An arginine stands out from a helix of the target, an immunity protein from Enterobacterales, offering an antibody both a positive charge and a long flank to pack against. Every structure and outcome described here is computed, and nothing has been measured.

The target sequence is: MINFKEMIERESVENILLYLAPLRSFPDIDNMFVRYKFEIIEKGLLYPAYANLLKGGMFIEDEKGHTRKGPNWKEPEFVTKKKYGIE

The starting antibody Fv is: VH: QVQLVESGGGVVQPGRSLRLSCAASGFTLDDDLMHWVRQAPGKGLEWVAIINDEHGGTYYADSVKGRFTISRDNSKNTLHLQMNSLRAEDTAIYYCARDGEEDWENYFGIAMDVWGQGTTVTVSS VL: QSVLTQPPSVSEAPRQRVTISCSGSSSNVVILNVNWYQQFPGKAPKLLIYYDNIRLSGVSDRFSGSKSGTSASLAISGLQSEDEAYYYCAANPFGKIFTVFGGGTKLTVL

Co-folded model of the target and the binder:
Amino acid sequence: MINFKEMIERESVENILLYLAPLRSFPDIDNMFVRYKFEIIEKGLLYPAYANLLKGGMFIEDEKGHTRKGPNWKEPEFVTKKKYGIE
Amino acid sequence: QVQLVESGGGVVQPGRSLRLSCAASGFTLDDDLMHWVRQAPGKGLEWVAIINDEHGGTYYADSVKGRFTISRDNSKNTLHLQMNSLRAEDTAIYYCARDGEEDWENYFGIAMDVWGQGTTVTVSS
Amino acid sequence: QSVLTQPPSVSEAPRQRVTISCSGSSSNVVILNVNWYQQFPGKAPKLLIYYDNIRLSGVSDRFSGSKSGTSASLAISGLQSEDEAYYYCAANPFGKIFTVFGGGTKLTVL
Repeated sequence: MINFKEMIERESVENILLYLAPLRSFPDIDNMFVRYKFEIIEKGLLYPAYANLLKGGMFIEDEKGHTRKGPNWKEPEFVTKKKYGIE
Repeated sequence: QVQLVESGGGVVQPGRSLRLSCAASGFTLDDDLMHWVRQAPGKGLEWVAIINDEHGGTYYADSVKGRFTISRDNSKNTLHLQMNSLRAEDTAIYYCARDGEEDWENYFGIAMDVWGQGTTVTVSS
Repeated sequence: QSVLTQPPSVSEAPRQRVTISCSGSSSNVVILNVNWYQQFPGKAPKLLIYYDNIRLSGVSDRFSGSKSGTSASLAISGLQSEDEAYYYCAANPFGKIFTVFGGGTKLTVL
């Protein structure tokens, strides 16, 4: 199973978002950072990182506001290397 | 059997300090998020503070920031709340609570699954 | 400023069903993970429902949580006198570490 605690502690916010934002709701991702690395939330770093990725074409938003992979989206290295129990 | 027991409440004058303790049994505090939540007489629940597991990070409600300090003594399996510069509006029952999840793969929310019985703090002249 | 609004009280006859609402005044509670707590007078709160609709182990299936439109709801079916208590919804607002509790709802079984 995926070790989300280790993933969130070790990977950059941007790389975590590249993996999780197309798969999980934003409240879930926010709560995962509160649980495992709350300084990201405390310093207000989560949404600016998301906004930069959205502006850069890594994500697009559908008509309901859900995050989808954008034309510039690239799989983060930790996913390609199957770290933390990712298949 | 999982249990939290608070102690250290009492009656104090404004400006004084109290130190609350929360003893855990049936589980080890060092891996859990822990909270303090208070409830003024006849009022609802108010979140006060949180402590993170391994990093010891802390966060406080604006109403207590700078006056209260949450801490953990893993050797005694005990959570603490140091309350300085107490005010009348701090009068409440204080609960410690565990933020726990048995099935972390399917649950990412913040929920307090184990609560102590509370300890009463009264701040009056 | 995120505020969770609950009716101050609800009442219903035994064996009937009651619903307690929870809505955000300035945010859409539907996008938050909502929890529900039960509190008897003089006792500590007890977690009933987390992640909107998941019952904690040992909680009767008479309790259920749901979300629709702009609000969350706790439903209690087959009302019994021992269900008389205060009920609180709670959520963490997006981008915040703190937990917000609703004002609480007193349930009376007539």

Heavy-chain residues carry the prefix H:, light-chain residues carry L:, and target residues have none. Numbering is sequential along each chain rather than following an antibody scheme. The arginine is Arg35, initially held between H:Leu33, H:Asp99 and the backbone of H:Gly109. Each mutant is compared with the parent sequence, meaning the best design so far.

What happens when H:F108L and L:F94S replace two aromatic rings? H:Phe108 in CDR-H3 lies against Phe4, Arg24, Asp28 and Met32, while L:Phe94 in CDR-L3 meets Phe26 and Asp30. The mutant is predicted to bind worse, and no reliable pose emerges. Lost packing surface is a plausible cause, though either mutation could be responsible.

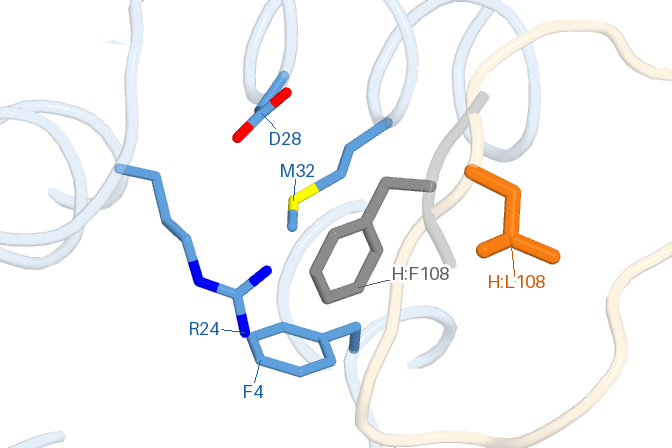
H:F108L is shown near Phe4, Arg24, Asp28 and Met32, with the old side chain gray, the new one orange and target residues blue. Here and below, any dashes link polar atoms that lie close in one sampled model; a bond that most other predictions lack is treated as absent in the text.

How does H:F108Y fare, adding a hydroxyl to the ring that touches those four residues? It ranks worse, with an uncertain placement. The space beside Phe4 and Met32 may offer neither room nor a partner for the polar tip.

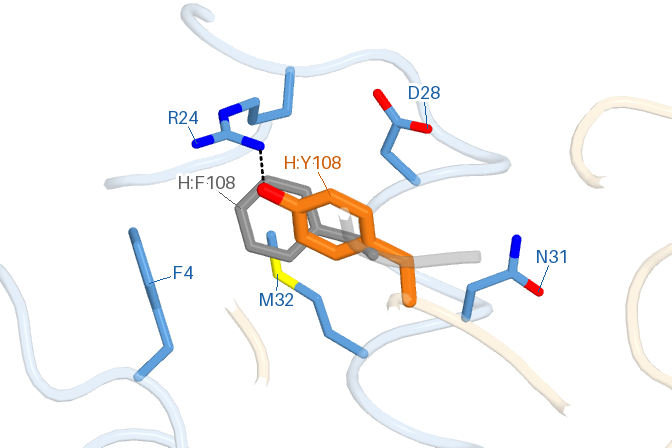
H:F108Y is shown with Phe4, Arg24, Asp28, Asn31 and Met32.

What about H:L33I with H:T58P? H:Leu33 in CDR-H1 rests on Arg35, and H:Thr58 in CDR-H2 grazes Phe38. By the model, this mutant is less likely to bind, and its pose is unresolved. Isoleucine branches closer to the backbone and proline restricts it, so either might disturb the fit.

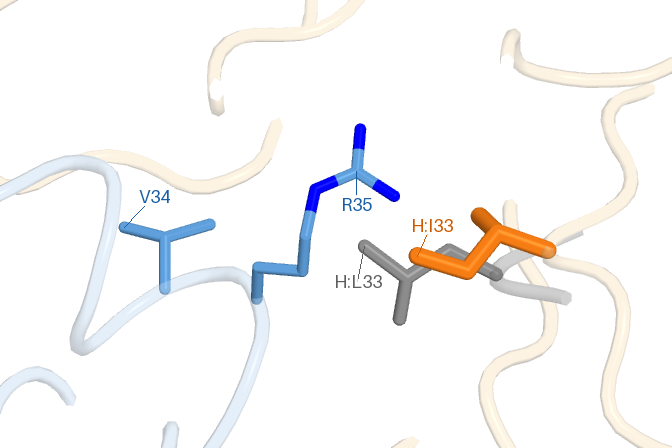
H:L33I is shown with Val34 and Arg35.

Suppose H:L33Y puts a ring where leucine meets Arg35, while L:I31V shortens a CDR-L1 residue that brushes Pro27? The modelled interface deteriorates, leaving no dependable contacts to inspect. Arg35 may suit leucine's shape, but both substitutions tried there came with a second mutation.

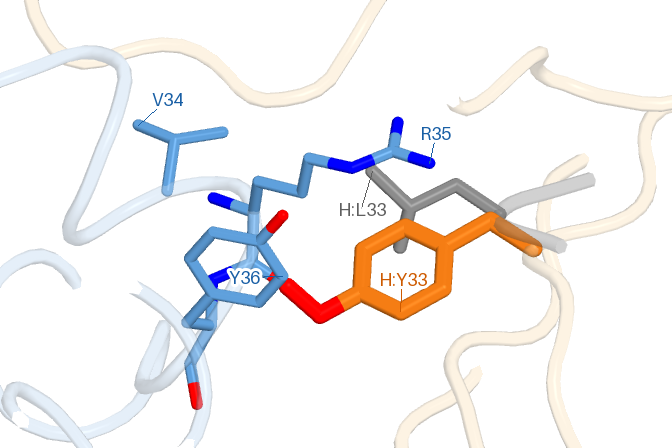
H:L33Y is shown with Val34, Arg35 and Tyr36.

What follows from introducing two rings with H:G57Y and H:D99F? H:Gly57 in CDR-H2 just reaches Phe38, and H:Asp99 in CDR-H3 forms a salt bridge with Arg35. Binding is predicted to be weaker, with no settled pose. Phenylalanine cannot complement the arginine's charge, and tyrosine might also crowd CDR-H2.

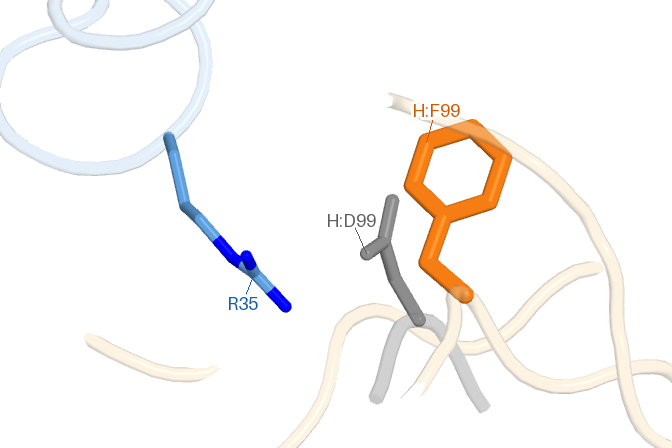
H:D99F is shown with Arg35.

How does the light chain respond to L:L32I and L:N92I? L:Leu32 in CDR-L1 has no consistent contact, and L:Asn92 in CDR-L3 skims Asn31. The mutant ranks about the same, so the parent sequence stays. L:Ile32 packs against Pro27 and L:Ile92 brushes Asn31 and Val34, apparently too little to matter.

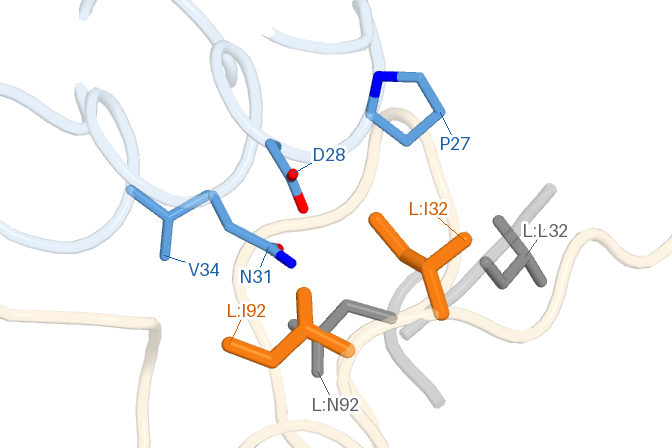
L:L32I and L:N92I are shown with Pro27, Asp28, Asn31 and Val34.

What does L:I31S do alone, placing a small polar residue where isoleucine grazes Pro27? It is predicted to bind worse and cannot be placed reliably. So faint a contact hardly explains this, although isoleucine might help shape its loop.

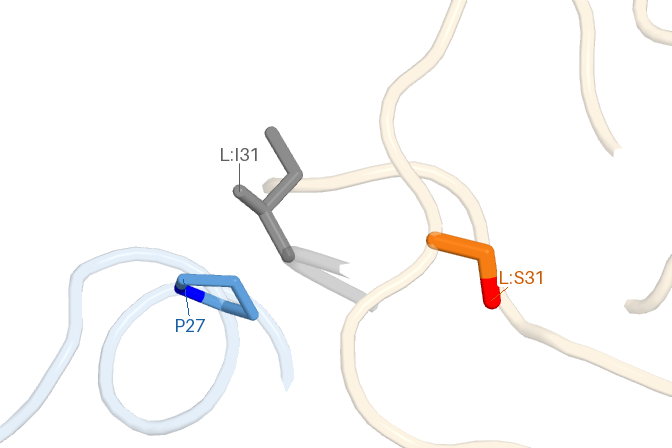
L:I31S, laid onto the earlier design's pose, is shown with Pro27.

And H:Y107H, at a CDR-H3 tyrosine with no lasting target contact? The modelled interface improves, and this mutant becomes the parent sequence. Histidine only brushes Arg24 and Asp28, but neighboring H:Phe108 gains a backbone hydrogen bond to Asn31 and packing against Tyr36, while H:Trp104 leaves Phe4. The smaller ring may let the loop settle differently.

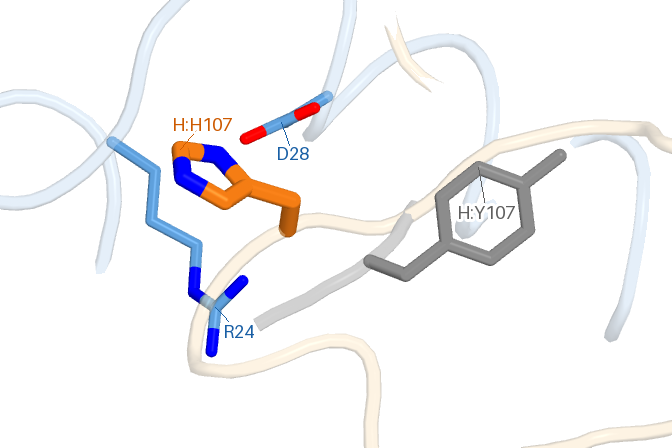
H:Y107H is shown with Arg24 and Asp28, the old binder laid onto the new pose.

What comes of H:I110M, where a CDR-H3 isoleucine lies against Asn31 and Val34? This mutant ranks worse. Methionine keeps Val34 but loses Asn31, and new packing elsewhere, against Phe38 and Pro27, does not compensate. A compact, branched side chain probably fits this helix surface better than a flexible one.

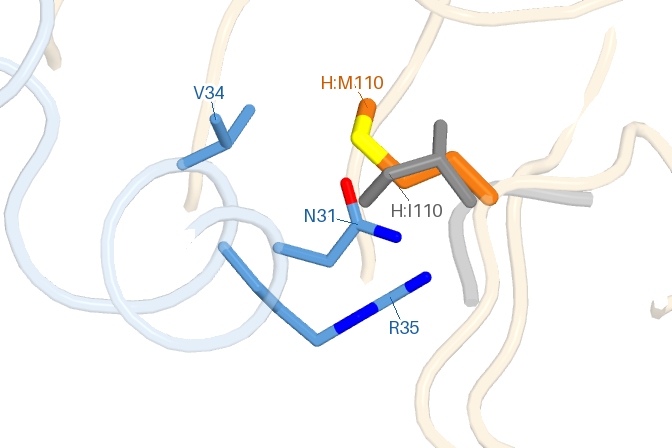
H:I110M is shown with Asn31, Val34 and Arg35.

What if H:F108N is paired with L:N92W? H:Phe108 now packs against Phe4, Met32 and Tyr36, with backbone hydrogen bonds to Asp28 and Asn31, whereas L:Asn92 makes no regular contact. The mutant is predicted to bind far more weakly and has no credible pose. Asparagine probably leaves the hydrophobic patch poorly covered, though the bulky tryptophan could share the blame.

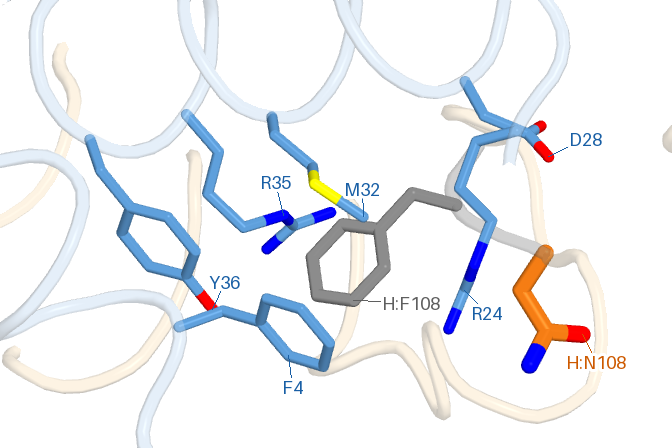
H:F108N is shown with Phe4, Arg24, Asp28, Met32, Arg35 and Tyr36.

How do H:D103W and L:F94L work out together? H:Asp103 in CDR-H3 has no stable contact, and L:Phe94 sits against Phe26 and Asp30. The pair is predicted to bind far better, and both mutations are carried forward. L:Leu94 keeps those partners and adds Pro27, while H:Trp103 finds no steady partner. H:Leu33 and H:Ile50 reach Phe38 and L:Asn33 hydrogen-bonds to Asn31, although H:Phe108 loses its Asn31 and Tyr36 contacts. The antibody may have reseated itself, but this mutant cannot divide the credit.

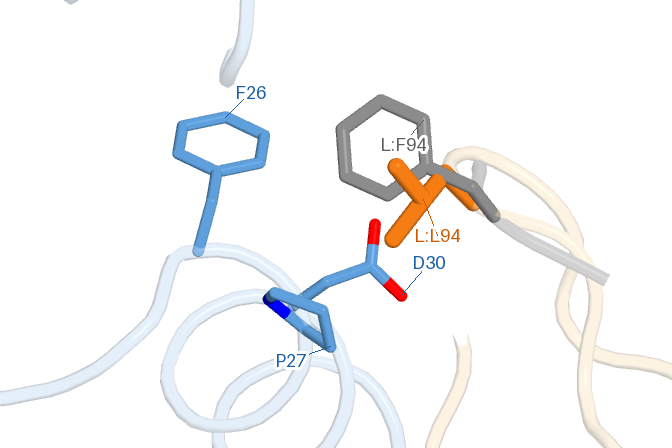
L:F94L is shown with Phe26, Pro27 and Asp30.

What happens if L:L94F restores the ring alongside H:N106D? L:Leu94 contacts Phe26, Pro27 and Asp30, and H:Asn106 in CDR-H3 grazes Arg24. The modelled interface deteriorates. Phenylalanine touches the same three residues, H:Asp106 makes a backbone hydrogen bond to Arg24, and H:Phe108 regains its bond to Asn31. However, the recently gained Phe38 packing and the bond from L:Asn33 to Asn31 disappear, hinting that the ring shifts the antibody back.

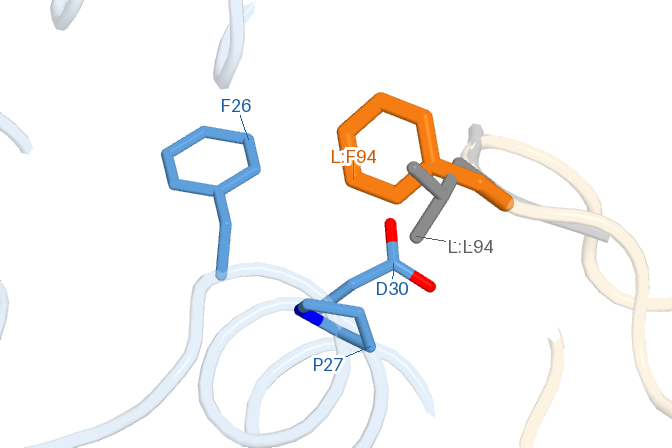
L:L94F is shown with Phe26, Pro27 and Asp30.

What is the effect of H:G109Y, at the CDR-H3 glycine whose backbone hydrogen-bonds to Arg35? The mutant is far less likely to bind, by the model, and no convincing pose remains. The loop probably runs too close to the helix here to accommodate a ring.

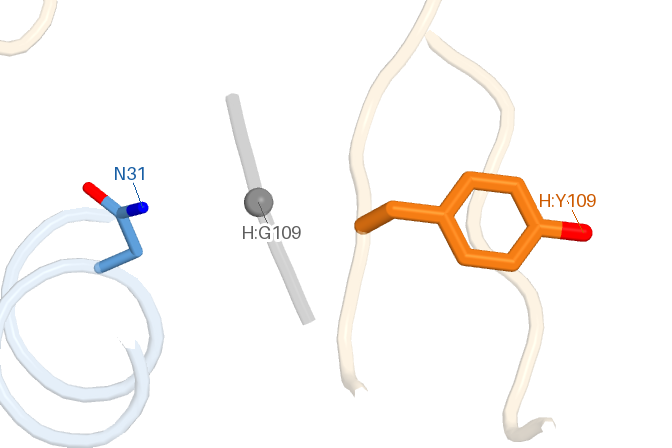
H:G109Y is shown with Asn31.

How about H:D99L with H:G109T? Both old residues form backbone hydrogen bonds with Arg35, and H:Asp99 also supplies the salt bridge. This mutant ranks far worse. Threonine preserves its backbone bond, but leucine merely packs against the arginine. H:Ile50 also leaves Phe38, and L:Asn33 releases Asn31. The lost charge pairing is a likely cause, perhaps compounded by threonine's branching.

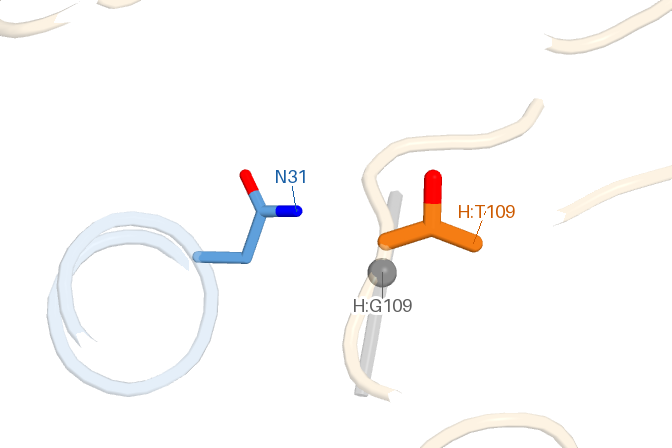
H:G109T is shown with Asn31.

Where does H:N106D with H:G109S land, given that the asparagine brushes Arg24 and the glycine bonds to Arg35? Predicted binding is essentially unchanged, and the parent sequence is kept. Serine retains the backbone bond and H:Asp106 adds one to Arg24, while L:Asn33 loses Asn31 and L:Leu94 loses Phe26. A small side chain seems tolerable at H:109. Since H:N106D does no net harm in this pair, L:L94F looks the likelier cause of the earlier decline.

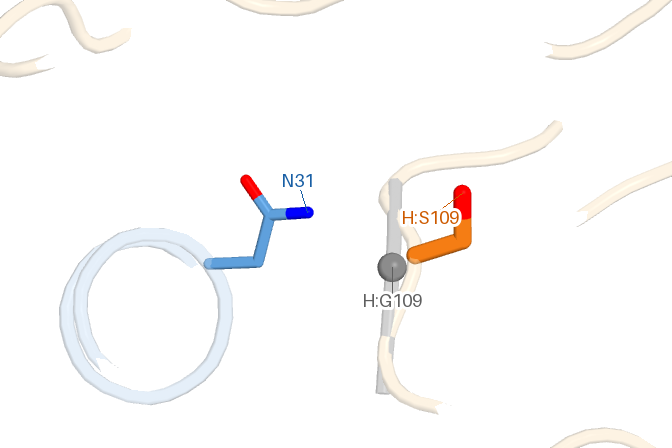
H:G109S is shown with Asn31.

What does H:D99G show, removing the side chain that pairs with Arg35 and changing nothing else? It is predicted to bind far worse, without a trustworthy pose. Aspartate's importance is now isolated. Glycine could also loosen the loop, but the missing negative charge is what all three replacements share.

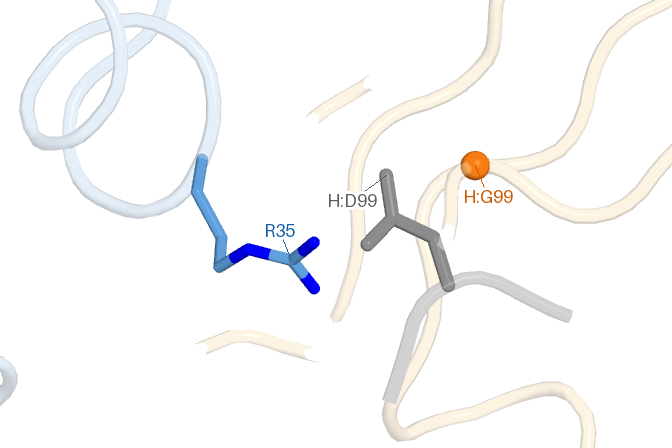
H:D99G is shown with Arg35.

What do L:N92R and L:L94P bring to CDR-L3? L:Asn92 lightly touches Asn31 and Val34, and L:Leu94 covers Phe26, Pro27 and Asp30. The mutant is predicted to bind more tightly and becomes the parent sequence. L:Arg92 forms a salt bridge with Asp30, hydrogen-bonds to Asn31 and packs against Val34, while L:Pro94 meets Tyr47 instead of leucine's partners. H:Phe108 gains backbone bonds to Asp28 and Asn31, L:Leu32 reaches Asp30, and L:Asn33 releases Asp28. Arginine's reach and charge seem to suit this spot, and proline may stiffen the loop, but neither was tried alone.

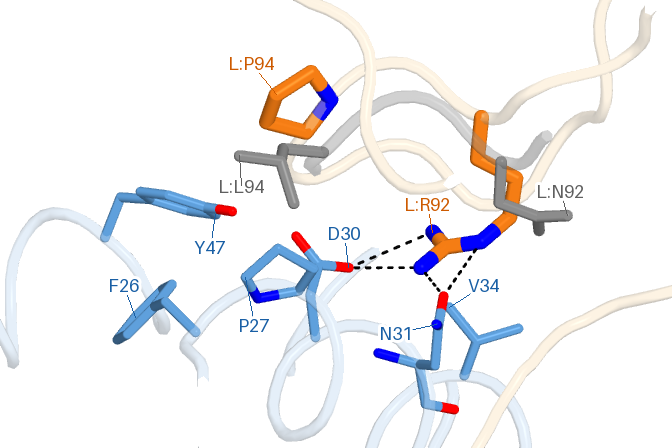
L:L94P and L:N92R are shown with Phe26, Pro27, Asp30, Asn31, Val34 and Tyr47.

What results from L:I31S with L:G95F? L:Ile31 now has no consistent contact, and L:Gly95 in CDR-L3 makes a backbone hydrogen bond to Asp30. The mutant ranks worse. Serine stays clear of the target, while phenylalanine keeps the bond and packs against Phe26 and Tyr47. H:His55 gains a hydrogen bond to Glu9, but L:Pro94, L:Leu32 and H:Ile50 lose their packing against Tyr47, Asp30 and Phe38, respectively. The ring may displace its neighbors, although L:I31S was also unfavorable alone.

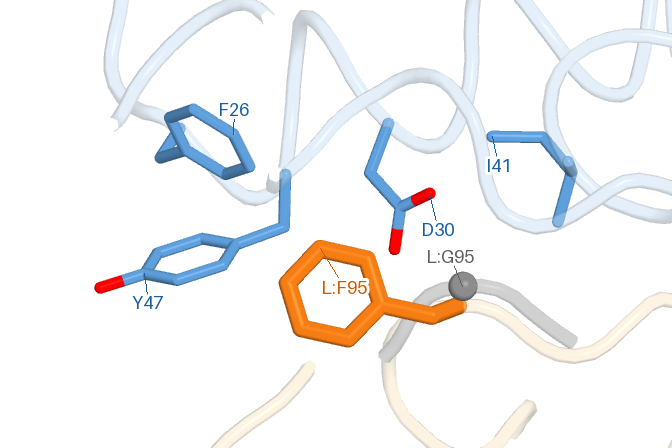
L:G95F is shown with Phe26, Asp30, Ile41 and Tyr47.

The best design overall carries H:D103W, H:Y107H, L:N92R and L:F94P, the last reached by way of leucine. It is predicted to bind far better than the starting antibody, in a confidently modelled pose where H:Trp103 now packs against Phe4.

Its sequence is: VH: QVQLVESGGGVVQPGRSLRLSCAASGFTLDDDLMHWVRQAPGKGLEWVAIINDEHGGTYYADSVKGRFTISRDNSKNTLHLQMNSLRAEDTAIYYCARDGEEWWENHFGIAMDVWGQGTTVTVSS VL: QSVLTQPPSVSEAPRQRVTISCSGSSSNVVILNVNWYQQFPGKAPKLLIYYDNIRLSGVSDRFSGSKSGTSASLAISGLQSEDEAYYYCAARPPGKIFTVFGGGTKLTVL

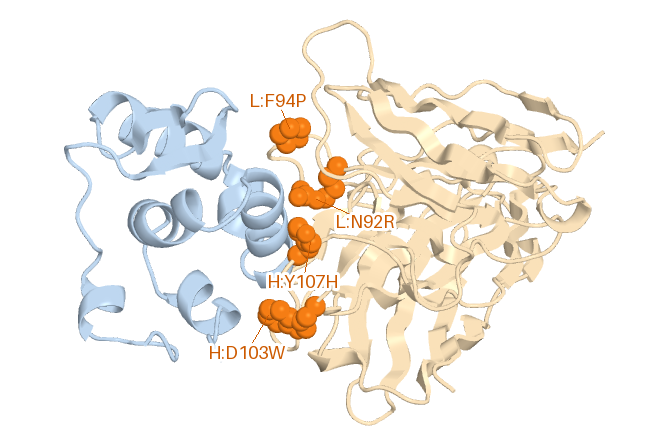
The whole final complex is shown with the target pale blue, the binder pale orange and side chains that differ from the start as orange spheres.

For this target, the predictions favor an aspartate at H:99 to pair with Arg35, supported by leucine at H:33 and glycine, or possibly serine, at H:109. They favor phenylalanine at H:108 against Phe4, Met32 and Tyr36, and isoleucine at H:110 against Asn31 and Val34. On the light chain, they favor arginine at L:92 reaching Asp30, together with proline at L:94 beside Tyr47. Histidine at H:107 appears to help indirectly, while the separate value of tryptophan at H:103 remains unknown.

The predictions argue against removing the charge at H:99, replacing the H:108 ring even with tyrosine, putting a bulky residue at H:109, or using methionine at H:110 or serine at L:31. With less certainty, they also discourage phenylalanine at L:94 and L:95, where a large ring may cost contacts elsewhere in the interface.